Side-chain replacements in a nanobody against a Vibrio harveyi phage baseplate plug family protein

Target, a phage baseplate plug family protein from Vibrio harveyi: MIQRIPIEVLPNQSLEVLLGGRRYSLSIKCIGDSMAITIVRDDVTIIEGLIIPANEPLIPYKYLEDGNFVMRSDGDEIPYYENFGSSVRLLWVSQDELEQVRGSN

Starting nanobody binder, numbered sequentially along the chain: QVQLVESGGGLAQAGGSLRLSCAASGRTFSIKAMAWFRQPPGKEREFVAAGLTDRPISYYADSVKGRFTISRDNAKNTVYLQMNSLKPEDTAVYYCAAGRREKPYRVSYYDYWGQGTQVTVSS

All structures and effects on binding described here were computed rather than measured.

In trial 1, tyrosine was put in place of Arg55 in the binder's CDR2, and the variant was predicted to bind far less tightly than the starting design. The arginine had hydrogen-bonded to the backbone of target Arg4 and rested against target Pro6. The variant could not be placed reliably on the target, so the loss of these contacts was only a possible explanation. The starting design was kept.

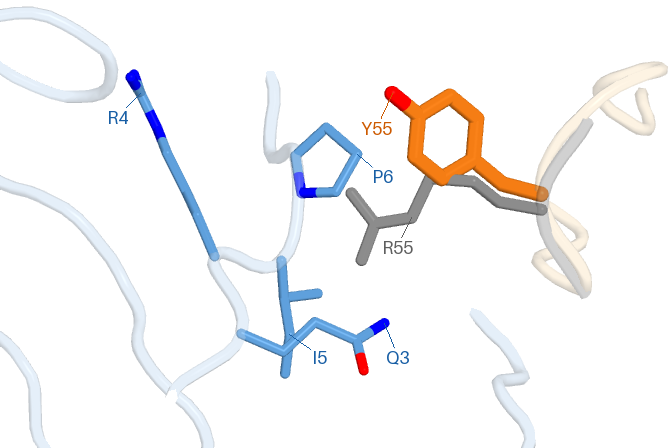
Tyrosine (orange) in place of binder Arg55 (gray), with target Gln3, Arg4, Ile5 and Pro6 in blue. The close-ups each come from a single predicted structure, whose polar contacts are dashed; a bond that most other predictions lack is treated as absent in the text.

Trial 2 introduced glutamine in place of Pro104 and histidine in place of Tyr105, both in CDR3, and modeling suggested that the binder gained affinity. Both original residues had lain against Glu8 in a target loop, and the tyrosine had also reached target Leu10, Gln13 and the Ser14 backbone. Both new residues hydrogen-bonded to Glu8 through their backbones, while His105 added a side-chain bond to it and still touched Leu10.

Elsewhere, binder Lys103 lost its salt bridge to Glu8, but binder Glu102 formed one with target Arg4. Target Pro6 exchanged its contact with binder Ile57 for contacts with Tyr59 and Glu102. Better hydrogen bonding around the acidic Glu8 plausibly helped, although neither replacement could be credited alone. Both were carried forward.

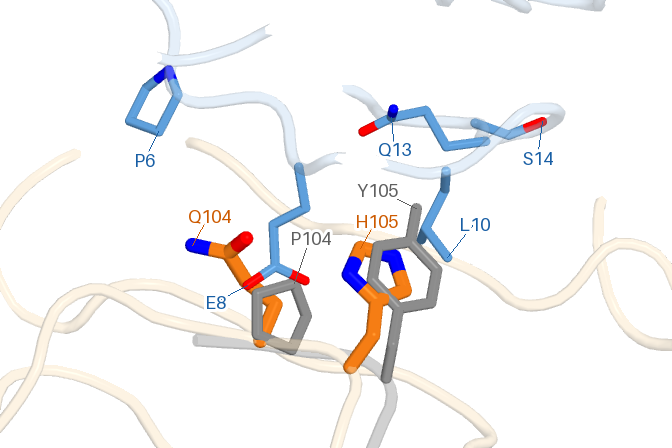
Glutamine and histidine in place of binder Pro104 and Tyr105, with target Pro6, Glu8, Leu10, Gln13 and Ser14.

The trial 3 variant, with threonine in place of Tyr59 in CDR2, was expected to show much weaker binding than the best design so far. The tyrosine had hydrogen-bonded to the backbone of target Pro6 and lain against both Pro6 and Leu15, linking a target loop to a strand. No dependable complex emerged with threonine, which was probably too short to span the same distance.

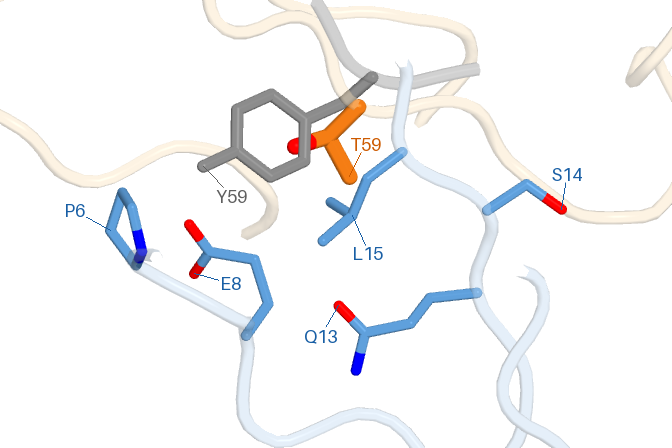
Threonine in place of binder Tyr59, with target Pro6, Glu8 and Gln13 to Leu15.

In trial 4, the binder with tyrosine in place of Pro56 in CDR2 and lysine in place of Gln104 fell far short of the best design so far in predicted binding. Pro56 had touched target Leu18 and shared a backbone hydrogen bond with it, while Gln104 had engaged target Glu8. The variant's position on the target was uncertain, and the loss could not be assigned to either replacement.

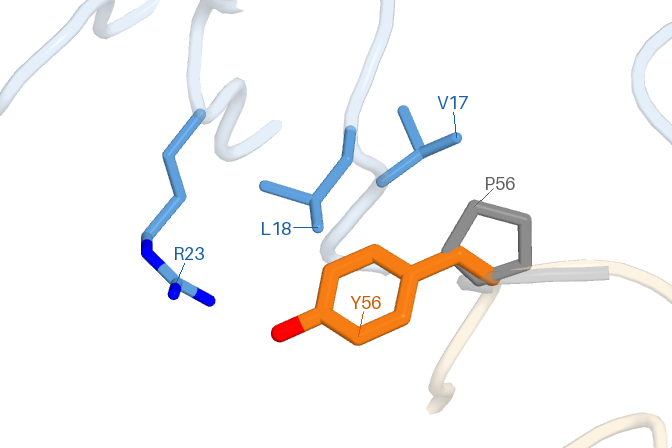
Tyrosine in place of binder Pro56, overlaid on the earlier design's pose, with target Val17, Leu18 and Arg23.

Introducing alanine in place of Ile57 in CDR2 and glycine in place of His105, in trial 5, brought a steep decline in predicted binding. Ile57 had made a hydrophobic contact with target Val17, and His105 had held target Glu8 and Leu10. No trustworthy arrangement was found for the variant. Trimming side chains in both loops presumably removed too much contact surface, although their separate shares were unknown.

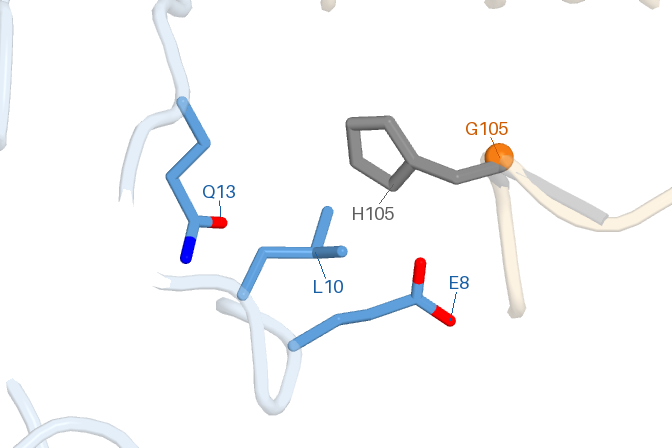
Glycine in place of binder His105, overlaid on the earlier design's pose, with target Glu8, Leu10 and Gln13.

In trial 6, the binder bearing leucine in place of Tyr59 and arginine in place of His105 was computed to engage the target far less tightly than the best design so far. Leucine had no hydroxyl with which to keep the tyrosine's bond to the backbone of target Pro6. Arginine could in principle have paired with target Glu8, the histidine's partner, but there was no reliable complex in which to check this. Either replacement, or both, could have been responsible.

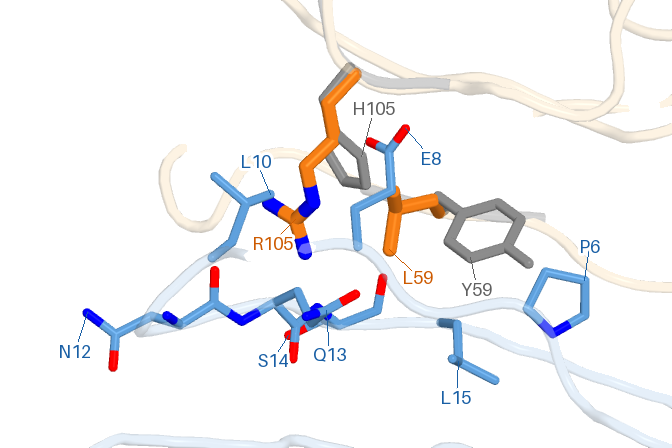
Leucine and arginine in place of binder Tyr59 and His105, overlaid on the earlier design's pose, with target Pro6, Glu8, Leu10 and Asn12 to Leu15.

Taken alone in trial 7, serine in place of His105 gave a variant predicted to bind less tightly than the best design so far. Serine preserved the backbone and side-chain hydrogen bonds to target Glu8, but not the ring's packing against Glu8 and Leu10. Binder Glu102 also lost contact with target Pro6. Hydrogen bonding therefore seemed to account for only part of the histidine's contribution.

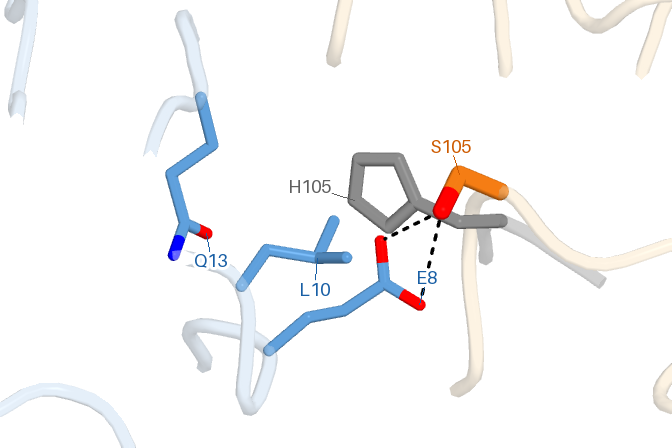
Serine in place of binder His105, with target Glu8, Leu10 and Gln13.

Modeling of trial 8 suggested that, with asparagine in place of Arg55 and glutamate in place of Pro56, the binder lost much of its affinity. The hydrogen bonds to the backbones of target Arg4 and Leu18 disappeared. Asn55 only grazed target Pro6, and Glu56 scarcely reached target Glu16, Val17 and Leu18. New contacts from binder Leu52 to target Pro6 and from binder Ile57 to target Ile5 did not compensate. A carboxylate may have been unwelcome near the acidic Glu16 and nonpolar Leu18, but its effect was not isolated.

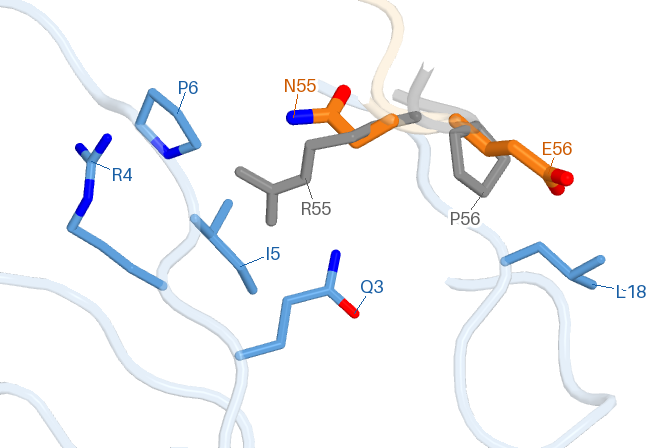
Asparagine and glutamate in place of binder Arg55 and Pro56, with target Gln3 to Pro6 and Leu18.

The trial 9 variant, with phenylalanine in place of Leu52 in CDR2 and serine in place of Tyr109 in CDR3, was expected to bind much more weakly than the best design so far. The original residues had merely brushed target Pro6 and Glu8, respectively, and the variant had no well-defined placement. Such marginal contacts did not explain so large a loss.

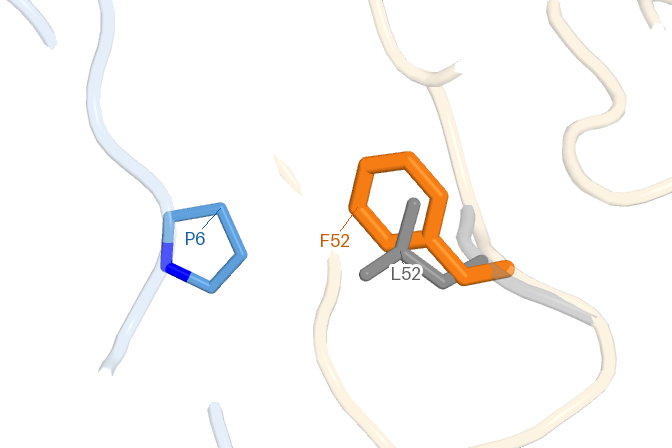
Phenylalanine in place of binder Leu52, overlaid on the earlier design's pose, with target Pro6.

In trial 10, the binder with asparagine in place of Ser58 in CDR2 and arginine in place of Gln104 was predicted to underperform the best design so far by a wide margin. Ser58 had paired, backbone to backbone, with Glu16 in a target strand, and Gln104 had bonded to target Glu8. The variant's contacts could not be established. As in trial 4, a positive residue at position 104 accompanied a large loss despite the nearby Glu8, but a second replacement again obscured the cause.

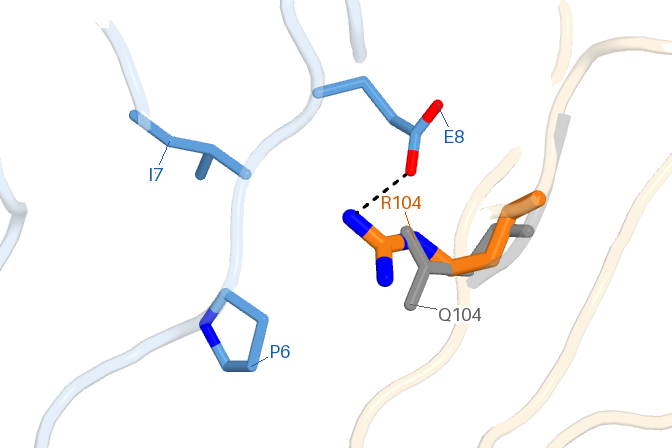
Arginine in place of binder Gln104, with target Pro6, Ile7 and Glu8.

Introducing tryptophan in place of Pro56, in trial 11, brought an improvement in predicted binding. Like the proline, Trp56 lay against target Leu18 and shared a backbone hydrogen bond with it. Binder Asp62 lost its salt bridge to target Lys29, and binder His105 no longer packed against target Glu8. The broad indole ring may have covered the leucine better, although the contacts themselves did not explain the gain. Trp56 was carried forward with Gln104 and His105.

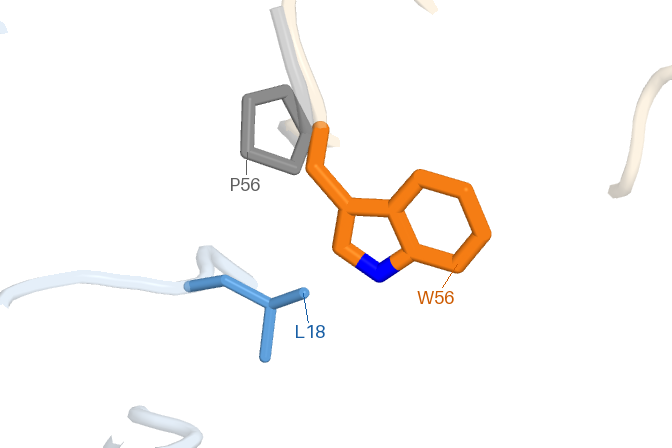
Tryptophan in place of binder Pro56, with target Leu18.

In trial 12, the binder bearing the original tyrosine in place of His105 was modeled as engaging the target less tightly than the best design so far. Tyrosine touched target Glu8 and Leu10 but made none of the histidine's hydrogen bonds to Glu8, which bonded to binder Tyr109 instead. Binder Trp56 came away from target Leu18, and the salt bridge from binder Glu102 to target Arg4 was lost. Together with the serine result, this suggested that position 105 needed both hydrogen bonding and packing. Histidine was retained.

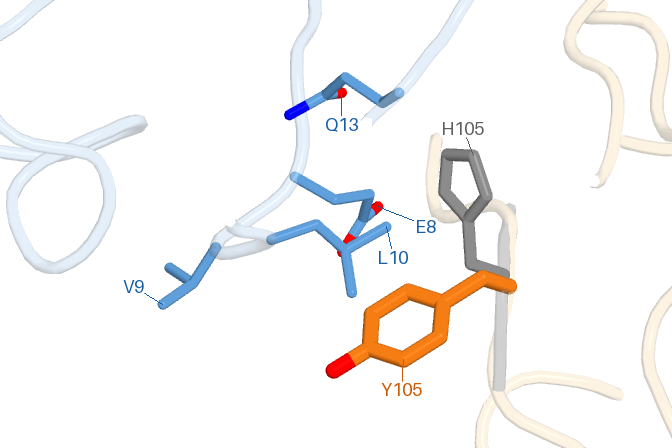
Tyrosine in place of binder His105, with target Glu8, Val9, Leu10 and Gln13.

Taken alone in trial 13, leucine in place of Tyr59 was predicted to leave the binder far weaker than the best design so far. No convincing complex was obtained, so leucine by itself could have accounted for the result of trial 6. Since threonine had also fared poorly, the site probably required the tyrosine's combination of a ring against target Pro6 and Leu15 and a hydroxyl able to reach the Pro6 backbone.

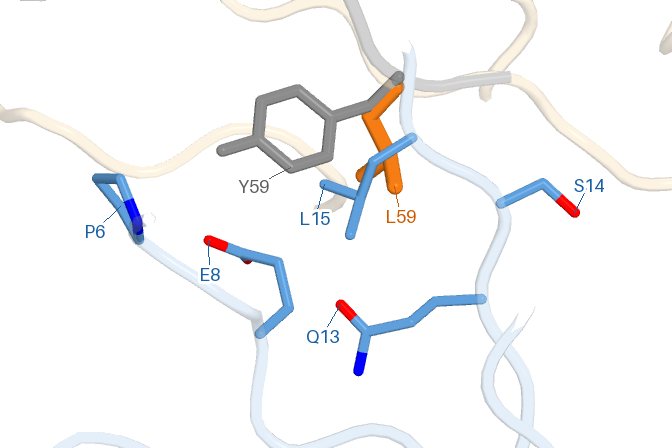
Leucine in place of binder Tyr59, with target Pro6, Glu8 and Gln13 to Leu15.

In trial 14, modeling suggested that serine in place of Ile57 cost the binder a great deal of affinity. The isoleucine had rested on target Val17, whereas the variant could not be positioned with any certainty. A small polar side chain was presumably a poor partner for this hydrophobic part of the strand, in keeping with the loss seen when alanine occupied the position in trial 5.

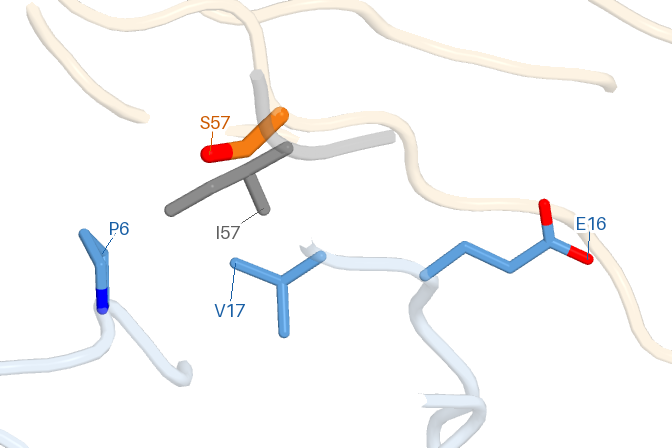
Serine in place of binder Ile57, overlaid on the earlier design's pose, with target Pro6, Glu16 and Val17.

The trial 15 variant, with tyrosine in place of Arg55, was expected to show much stronger binding than the best design so far. The arginine had touched target Pro6 and bonded to the backbone of target Arg4, but had also sat close to that residue's positive charge. Tyr55 instead settled against target Gln3, Val17 and Leu19 and hydrogen-bonded to the Leu18 backbone. Binder Trp56 gave up its contacts with Leu18, while binder Ile57 reached target Ile5 and binder Ser58 added a bond to the backbone of target Glu16.

Relief of charge repulsion and fuller coverage of the hydrophobic strand residues probably contributed. The same replacement had been strongly unfavorable in trial 1, however, so its benefit apparently depended on one or more of Trp56, Gln104 and His105. Tyr55 was carried forward.

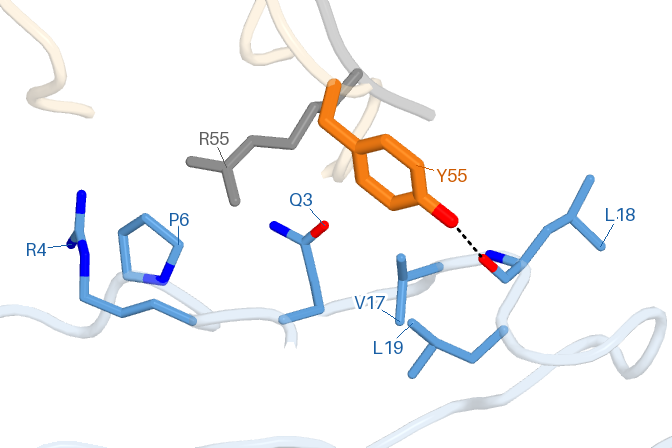
Tyrosine in place of binder Arg55, with target Gln3, Arg4, Pro6 and Val17 to Leu19.

Introducing leucine in place of Ile57, in trial 16, brought a sharp decline in predicted binding. The isoleucine had nestled among target Ile5, Leu15 and Val17, and the leucine variant had no reliably defined binding mode. Because the two residues are alike in size and hydrophobicity, the fit probably depended on isoleucine's branching next to the backbone, which also favors an extended strand. Isoleucine was retained.

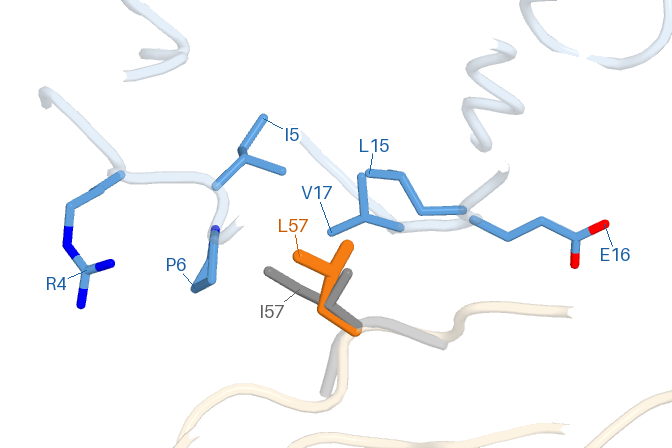
Leucine in place of binder Ile57, with target Arg4 to Pro6 and Leu15 to Val17.

The best design overall was that of trial 15, which carried Tyr55, Trp56, Gln104 and His105. It was predicted to bind far better than the starting design, and its interface was modeled with confidence.

Final nanobody: QVQLVESGGGLAQAGGSLRLSCAASGRTFSIKAMAWFRQPPGKEREFVAAGLTDYWISYYADSVKGRFTISRDNAKNTVYLQMNSLKPEDTAVYYCAAGRREKQHRVSYYDYWGQGTQVTVSS

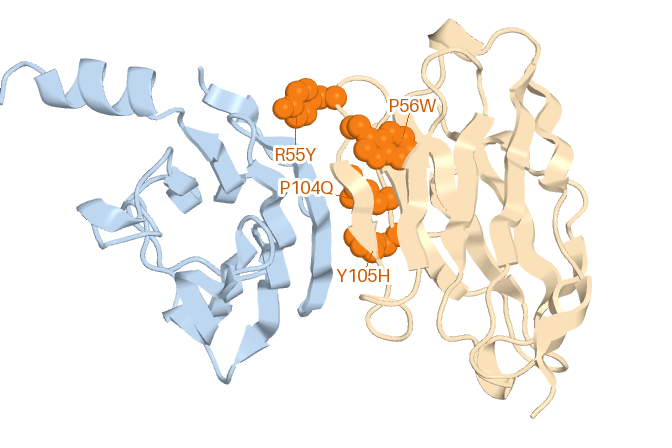
The whole final complex, with the target in pale blue, the binder in pale orange and the side chains that differ from the start as orange spheres.

Overall, the predictions favored a binder that ran along the target strand from Ser14 to Leu19, pairing with its backbone through binder Ser58 and framework Tyr60. In CDR2 they favored a branched, hydrophobic isoleucine at position 57 and a tyrosine at 59 that both covered and hydrogen-bonded to target Pro6. An uncharged aromatic tyrosine at 55 was favored only with the other retained replacements present, including Trp56, which in the end had lost its own contacts with the target. In CDR3 they favored Glu102 opposite target Arg4 and, beside Gln104, a histidine at 105 that could bond to target Glu8 while covering Leu10. They disfavored serine or leucine at 57, threonine or leucine at 59, and residues at 105 that offered only packing or only hydrogen bonds. Positive residues at 104 and glutamate at 56 also appeared in poor variants, but were never tested alone.